The target is a glutathione S-transferase from Hyphomicrobiales, one of a family of enzymes known for attaching glutathione to reactive compounds. The site lies toward its C-terminal end, on a patch of helices and an adjoining loop, and the binder is an 86-residue miniprotein.

Target sequence: MNLFFHATPNSMKVAVLLHELDESFDVTPIDISKGEQHTPEFRAVNPNGKVPALIDGDVTVFDSHAILLYVAEKRGKFVPMTPAGKAVMLSWLQLVATGLSPYSGQVIHFIHYAPDDLPYAKNRYLNEVIRTYRVLDERLSRSSWLAGDDYTIADMALWGWAASAGYIFGEKGLSDFPAVKRFMETMAARPAVQRALTLKASHAFKTDVDEETRKAFFPQQYGK

Starting binder: SKFRDDLIKELEELIKEYVGADSEAGKSMNKYMADLSLEHPEVTPEQLYRIAAVLVEEYFGGSQEAEGKAALKAAKDIFERLAAQQ

In silico complex, binder last:
């Protein structure tokens, strides 16, 4: 397996799953701050030009949740075996895919990357992220894991974004969401999470937010 | 080496301080760091403190969270002090 990687919330979901499975895999770093996702070589792997992407023999798969489903189902682990159990897991996985992930990304964009202060846009997206964390917090106050008693890829997807909650909520982090905070404590004890974070710590990526970074991230906005 | 051993010992106390001495996550992190240092001599002291910092930082939800910021600074300060003694 070859994981195309930048230490983003979405790539970290996949890193946790691969370490939970004790998979042997290679890492191809893609520095998205330098625009490496736009090269013809990477676009041949993922026409959407985003990390993560995975090559597994003759199979190429992109988008973090597609990779999670592909790998977990191939190994028969971290996905419920019954249709009813899988339906519950998919509901929470999709809440992350369509709610938490895109709205968290927009909050981070307007707080950290936008060149102007845009209070309406920040508040719109921040309020939706807060609402979504309240839903997740209530679920985790009544359930050990998102899908019930069993640890699934839905939990790995949540962890990927919750580990970056400081970029959204600042210094208070997850203090308003005690069940999500407890979930993060449970995840932090897992060796697979520690190995994923070792992978994050071992890759030097550009961290400066400048004109080149904005052009690399948002070429349609800054392309002229 | 004495430098690695001293570093792991101080990083262990840092993890206990920020994550908790009785925390299962903190105990697991400290076991991970000790095993990493013992079993992987190719991991440098600078890499060891960065890994410990990331473990604690992400436990609190990333580098912008107040306790994560403090832990990162503390881990760096430990490393720089011990490195200066070499």
């Amino acid at each position: 397996m070859n994981l195309f990687f930048h230490a983003t919330p979405n790539s970290m979901k996949v890193a946790v799953l691969l370490h939970e499975l004790d998979e042997s895999f290679d890492v191809t770093p893609i520095d998205i701050s330098k625009g490496e996702q736009h090269t013809p070589e990477f676009r041949a792997v993922n026409p959407n030009g985003k990390v993560p992407a995975l090559i597994d023999g003759d199979v190429t798969v992109f988008d973090s949740h597609a990779i999670l489903l592909y790998v977990a189902e191939k190994r028969g682990k971290f996905v419920p075996m019954t249709p009813a159990g899988k339906a519950v897991m998919l509901s929470w996985l999709q809440l992350v895919a369509t709610g938490l992930s895109p709205y968290s990304g927009q909050v981070i964009h307007f707080i950290h990357y936008a060149p102007d202060d845009l209070p309406y846009a920040k508040n719109r997206y921040l309020n939706e992220v807060i609402r979504t964390y309240r839903v997740l917090d209530e679920r985790l106050s009544r359930s050990s894991w998102l899908a019930g008693d069993d640890y699934t890829i839905a939990d790995m997807a949540l962890w990927g974004w919750a580990a970056s909650a400081g970029y959204i909520f600042g210094e208070k982090g997850l203090s308003d969401f005690p069940a999500v905070k407890r979930f993060m404590e449970t995840m932090a004890a897992r060796p697979a999470v520690q190995r994923a974070l070792t992978l994050k710590a071992s890759h030097a990526f550009k961290t400066d937010v400048d004109e080149e970074t904005r052009k690399a991230f948002f070429p349609q906005q800054y392309g002229k | 080496s004495k430098f690695r051993d001293d570093l792991i010992k101080e990083l262990e106390e840092l993890i206990k301080e920020y994550v908790g001495a009785d925390s299962e996550a903190g105990k697991s992190m400290n076991k991970y760091m000790a095993d990493l240092s013992l079993e992987h001599p190719e991991v440098t002291p600078e890499q060891l403190y960065r890994i410990a910092a990331v473990l604690v930082e992400e436990y609190f939800g990333g580098s912008q969270e107040a306790e994560g910021k403090a832990a990162l600074k503390a881990a760096k300060d430990i490393f720089e002090r011990l490195a200066a003694q070499q």

Every residue numbered above 100 here is the target's, and the rest are the binder's. At the start, the binder's second helix lays Ala25, Ser28 and Tyr32 along the target from Ala188 to Thr198. Its third helix gathers around Leu197, and the loop that follows runs past Ala163 to Tyr167. All structures and outcomes come from computation, with nothing measured at the bench. Each round alters the working design, the highest-ranked variant so far.

Round 1 changes glutamate 58 to arginine and glutamine 64 to isoleucine, and the pair is predicted to be neutral. Glu58, on the third helix, forms a salt bridge with the target's Lys200. Arginine instead puts a like charge near that lysine, while hydrogen bonding to Ser164 and the Ala163 backbone. In the loop, Ile64 keeps Tyr167 and trades Gly166 for His112, Ser63 gains a hydrogen bond to Tyr167, and Gly62 loses its bond to Ala163. Gains and losses may cancel, and neither change is kept.

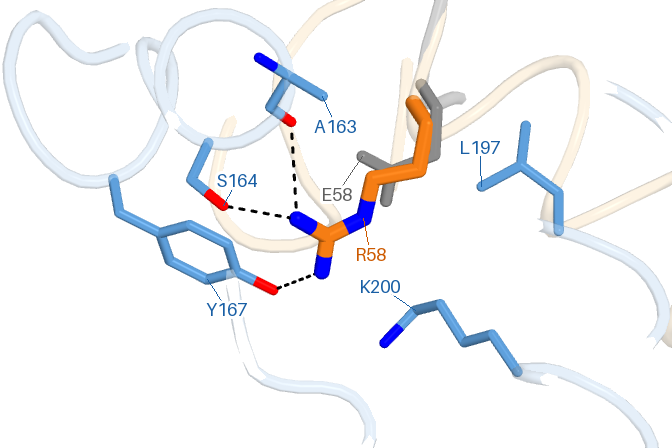
Glutamate 58 to arginine near Ala163, Ser164 and Lys200, with the old side chain in gray, the new one in orange and target residues in blue. The close-ups each come from a single predicted structure, whose polar contacts are dashed; the text follows the consensus of the predictions, so the two can differ.

In round 2, changing glycine 61 to alanine leaves the ranking about level. This loop residue holds its backbone hydrogen bond to Gly166 but gives up the one to Ala165, and Ala66 slips off Glu171. Those losses seem tolerable, but the glycine stays.

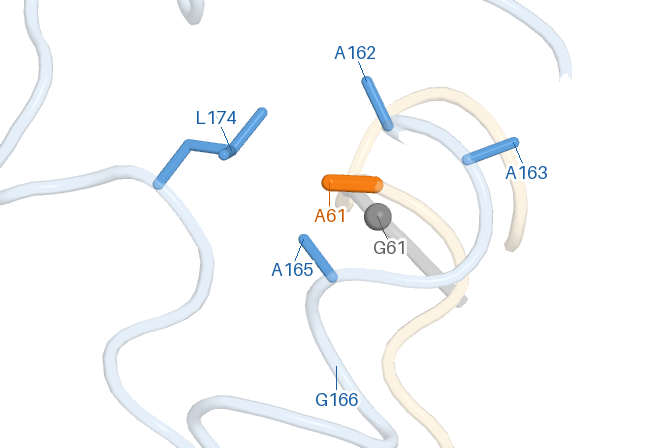
Glycine 61 to alanine, beside the target's Ala165 and Gly166.

Round 3 takes glutamate 58 to serine, which is predicted to bind better. Serine still rests against Leu197, and the salt bridge to Lys200 is gone. The contacts alone don't explain the gain, though a small, uncharged side chain may cost less to pull out of water than a carboxylate. Ser58 joins the working design.

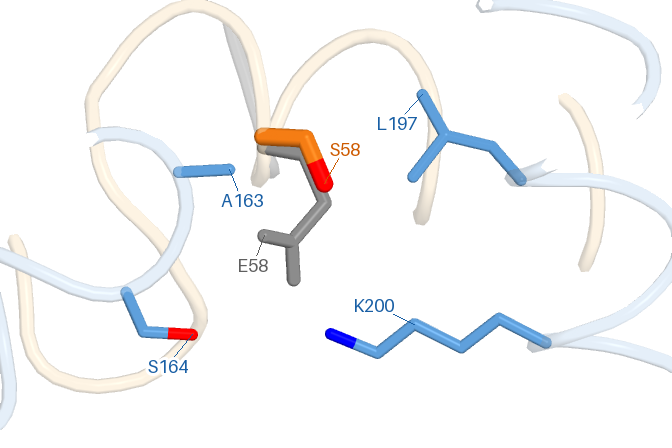
Glutamate 58 to serine, with the target's Leu197 and Lys200.

Changing glycine 62 to proline in round 4 ranks far lower. The loop's backbone hydrogen bond to Ala163 gives way to one with Leu174, Gly61 loses Ala165, and Tyr59 leaves Glu185 and Ala188. Proline has no amide hydrogen and restricts the backbone, so it probably forces the loop into a different fit.

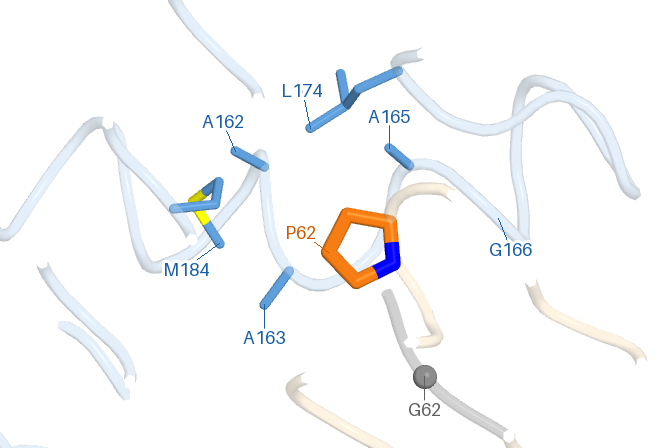
Glycine 62 to proline near the target's Ala163, Ala165 and Leu174, with the old binder overlaid on the new pose.

Round 5, tyrosine 32 to leucine, is predicted to be strongly deleterious. From the second helix, the tyrosine lies against Gln194 and Arg195 and hydrogen bonds to Thr198. Leucine reaches only Gln194, and Ser28 stops nestling against Ala189, although Ile51 picks up Ala201. A shorter, branched side chain seems unable to cover what the flat ring does.

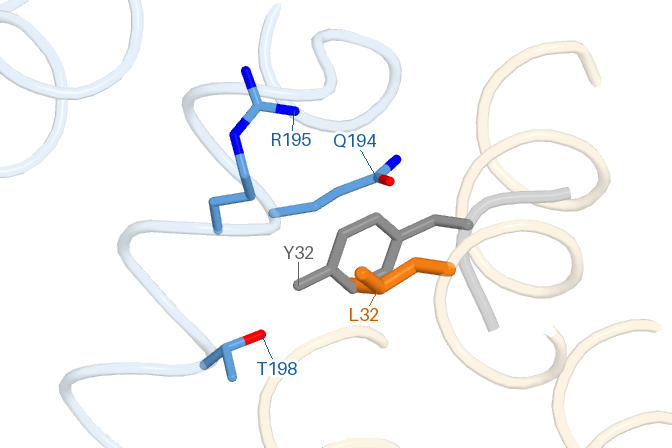
Tyrosine 32 to leucine, facing the target's Gln194, Arg195 and Thr198.

Round 6 combines methionine 29 to histidine with valine 54 to methionine, and predicted binding is much worse. Where Met29 only grazes Ala188 and Gln194, histidine settles against them and hydrogen bonds to the Ala188 backbone. On the third helix, Met54 keeps Ala201 but shifts from Leu197 to Lys200, and Gly62 loses its bond to Ala163. Either change could be responsible, and a new hydrogen bond is evidently no guarantee of a better design.

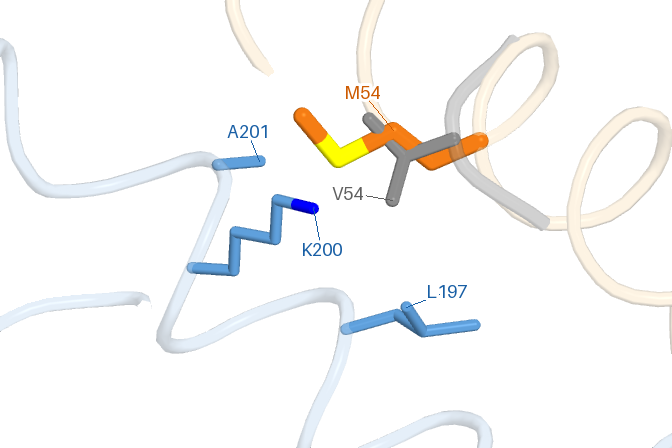
Valine 54 to methionine, among the target's Leu197, Lys200 and Ala201.

With tyrosine 32 to threonine, round 7 ranks far below the working design. Threonine hydrogen bonds to Gln194 but falls short of Arg195 and Thr198. Met29 moves onto Gln194, while the target's Glu171 loses its backbone hydrogen bond with Ala66 and its salt bridge with Lys69. As with leucine, the missing ring is the likely cause.

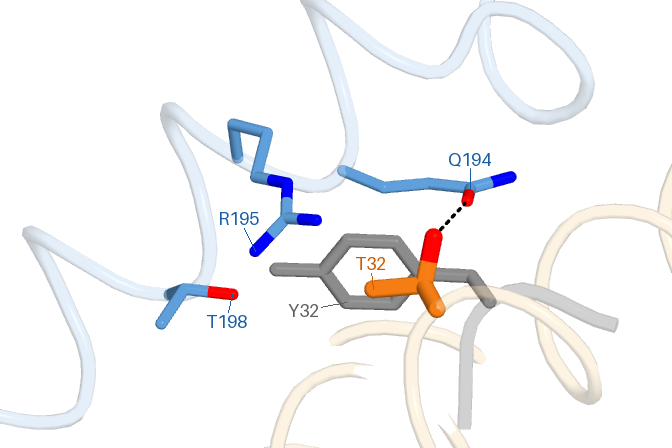
Tyrosine 32 to threonine, shown with the target's Gln194, Arg195 and Thr198.

Round 8 changes valine 54 to glutamine and is predicted to be harmless. Glutamine stays on Leu197 and exchanges Ala201 for Lys200, which suggests the position can accept a polar side chain. The working design is unchanged.

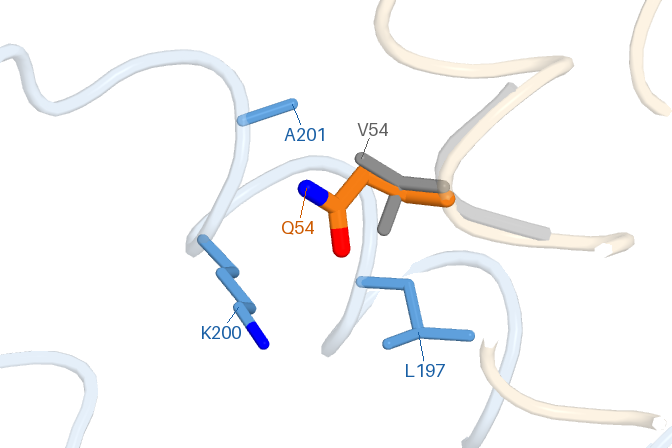
Valine 54 to glutamine, next to the target's Leu197, Lys200 and Ala201.

Glutamate 24 to proline, in round 9, ranks about the same and is not kept. Either residue merely brushes Ala189. The position is at the start of the second helix, where proline is generally easier to accommodate than in the middle.

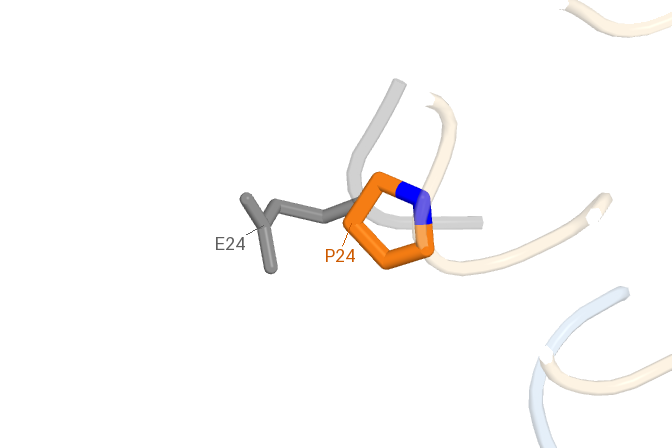
Glutamate 24 to proline, with no target residue near enough to draw.

Round 10 changes methionine 29 to asparagine and serine 58 to leucine, a pair predicted to be very harmful. The binder can no longer be placed reliably on the target, so there are no new contacts to trust. Asparagine is a poor helix former, and leucine may crowd the spot beside Leu197, but their effects cannot be separated.

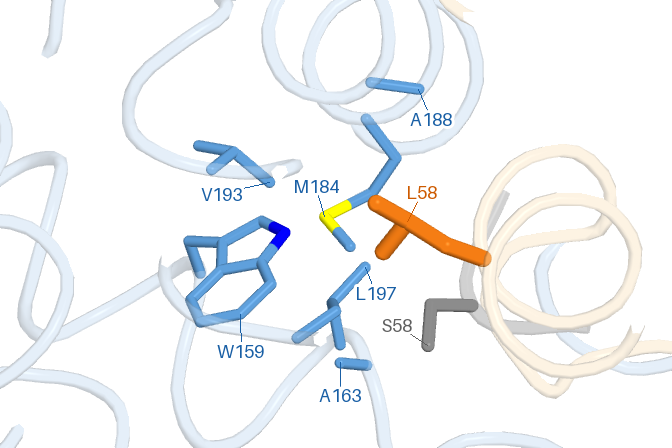
Serine 58 to leucine, drawn with target residues including Trp159, Ala163 and Leu197.

Round 11 pairs valine 54 to threonine with glutamate 65 to threonine, and the result ranks higher. Thr54 has nearly the shape of valine and sits on the same Leu197 and Ala201. Residue 65, in the binder's loop, only skims the region around Glu171 before and after, and Ala25 gains contact with Glu185. Removing a negative charge near Glu171 might help, but neither change is tested alone. Both are carried forward.

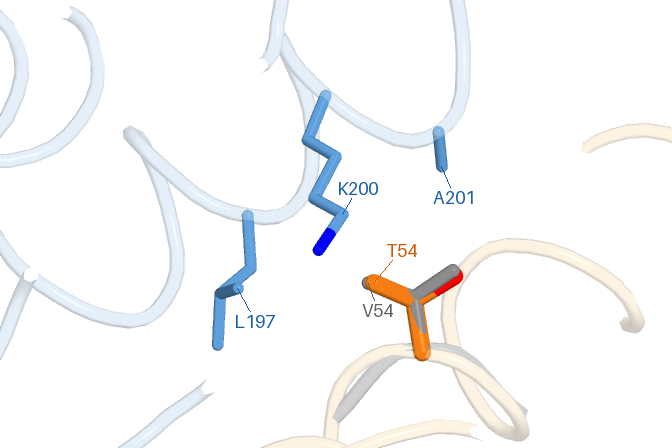
Valine 54 to threonine, alongside the target's Leu197, Lys200 and Ala201.

In round 12, glutamate 24 to aspartate plus glycine 62 to tyrosine is predicted to bind much worse. Asp24 remains at the fringe near Ala189, and Ala25 loses Glu185. Tyr62 leans on Ser164 and Tyr167 and hydrogen bonds to the latter, but the backbone link to Ala163 disappears. Given the earlier proline results at both positions, losing the glycine is the likelier cause.

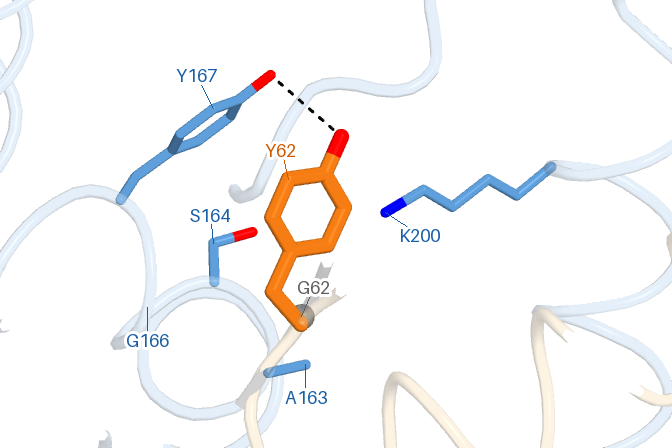
Glycine 62 to tyrosine, near the target's Ala163, Ser164 and Tyr167.

Round 13 changes glycine 62 to isoleucine and serine 63 to leucine, and the ranking drops steeply. Like Ser63 before them, the new residues make only glancing contact. The Ala163 hydrogen bond is lost, Ala66 and Lys69 lose their bonds to Glu171, and Ala25 comes off Glu185. This again fits a loop that needs glycine at 62, although Leu63 may contribute.

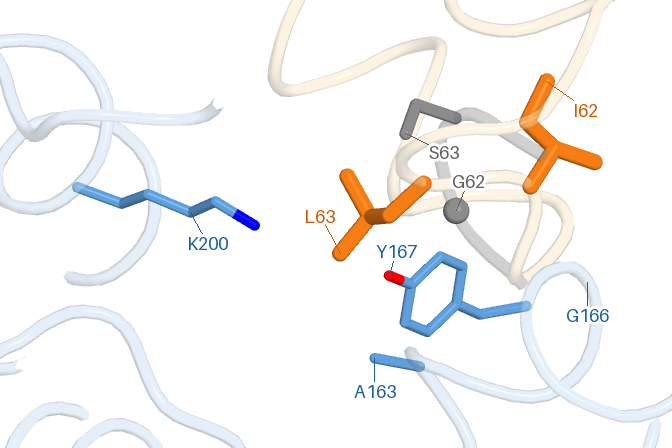
Glycine 62 to isoleucine and serine 63 to leucine, with the target's Ala163, Gly166, Tyr167 and Lys200.

Round 14 repeats tyrosine 32 to threonine, now with Thr54 and Thr65 present, and it ranks lower. Threonine again bonds to Gln194 while leaving Arg195 and Thr198 uncovered, and Ala25 loses Glu185. The links to Glu171 survive this time, which may be why the penalty is milder.

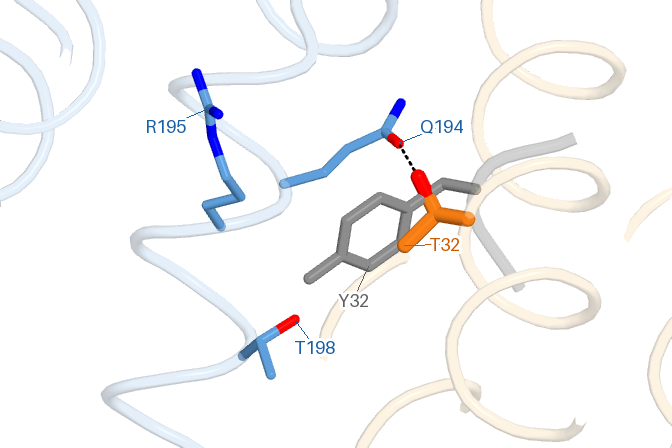
Tyrosine 32 to threonine, opposite the target's Gln194, Arg195 and Thr198.

Tyrosine 32 to phenylalanine is predicted to be neutral in round 15. The ring still lies against Gln194 and Arg195, without the hydroxyl that bonds to Thr198. Set beside leucine and threonine, this suggests that the aromatic surface matters much more than the hydrogen bond. The working design keeps tyrosine.

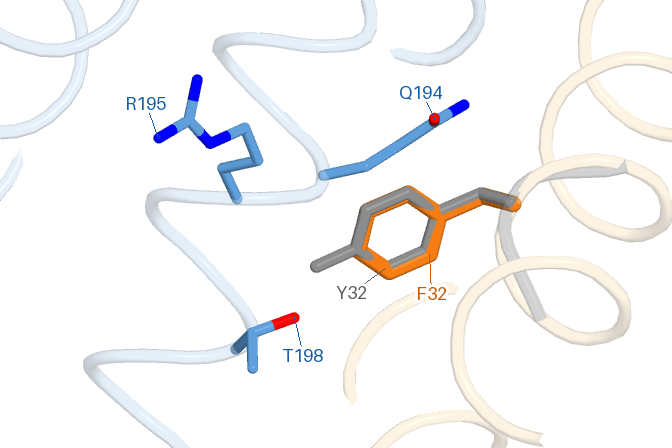
Tyrosine 32 to phenylalanine, by the target's Gln194, Arg195 and Thr198.

Round 16 changes serine 23 to tyrosine and tyrosine 59 to lysine, which together are predicted to be deleterious. Loop residue 23 hardly reaches Glu185 in either form. On the third helix, Tyr59 covers Glu185 and Ala188, whereas lysine makes a salt bridge to Glu185 and lets go of Ala188. Ala25 also loses Glu185. The charge pair may be a poor trade for the ring, though the change at 23 cannot be ruled out.

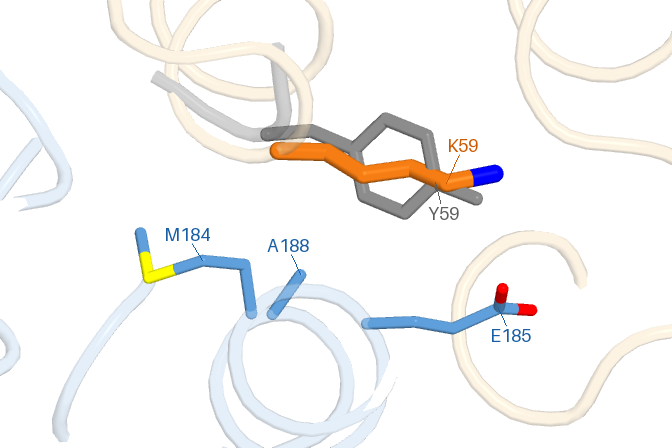
Tyrosine 59 to lysine, close to the target's Met184, Glu185 and Ala188.

In round 17, leucine 36 to phenylalanine and glutamine 64 to glutamate leave the ranking essentially where it was. Phe36 reaches Thr198 from the second helix, where leucine has no lasting contact, and Glu64 lies on Gly166 and Tyr167 just as glutamine does. The added contact brings no evident net benefit, and neither change is adopted.

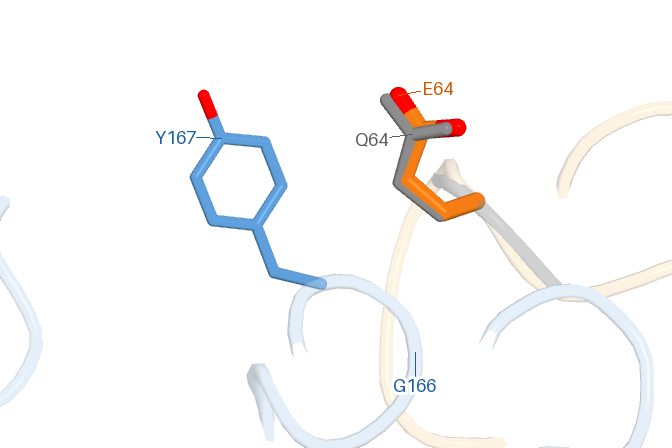
Glutamine 64 to glutamate, against the target's Gly166 and Tyr167.

The best design overall is the one from round 11, which carries Thr54, Ser58 and Thr65. It ranks far higher than the start, and its interface is predicted with confidence.

Its sequence: SKFRDDLIKELEELIKEYVGADSEAGKSMNKYMADLSLEHPEVTPEQLYRIAATLVESYFGGSQTAEGKAALKAAKDIFERLAAQQ

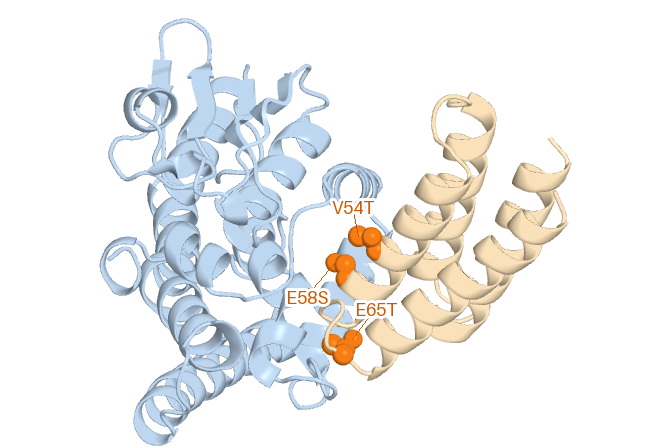
The whole final complex, with the target in pale blue, the binder in pale orange and the side chains that differ from the start as orange spheres.

Against this target, the predictions favor an aromatic ring at binder position 32, either tyrosine or phenylalanine, lying across Gln194 and Arg195. Around it, small Ala25 and Ser28 sit close to Ala189, while Ile51, Thr54 and Leu55 cover the helix from Gln194 to Ala201. Serine is preferred to glutamate at 58, and position 54 accepts valine, threonine or glutamine, all of which stay on Leu197. Tyr59 appears worth keeping over Glu185 and Ala188. In the loop, the predictions favor glycine at 62, with its backbone bonded to Ala163, and allow more freedom at 61 and 64. Just beyond, Ala66 and Lys69 hold the target's Glu171.

The predictions argue against leucine or threonine at 32 and proline at 62. On the weaker evidence of paired changes, they also disfavor bulky residues at 62 and polar replacements for Met29. An extra hydrogen bond or salt bridge seems to count for little here if it comes at the cost of a well-seated ring or the loop's backbone fit.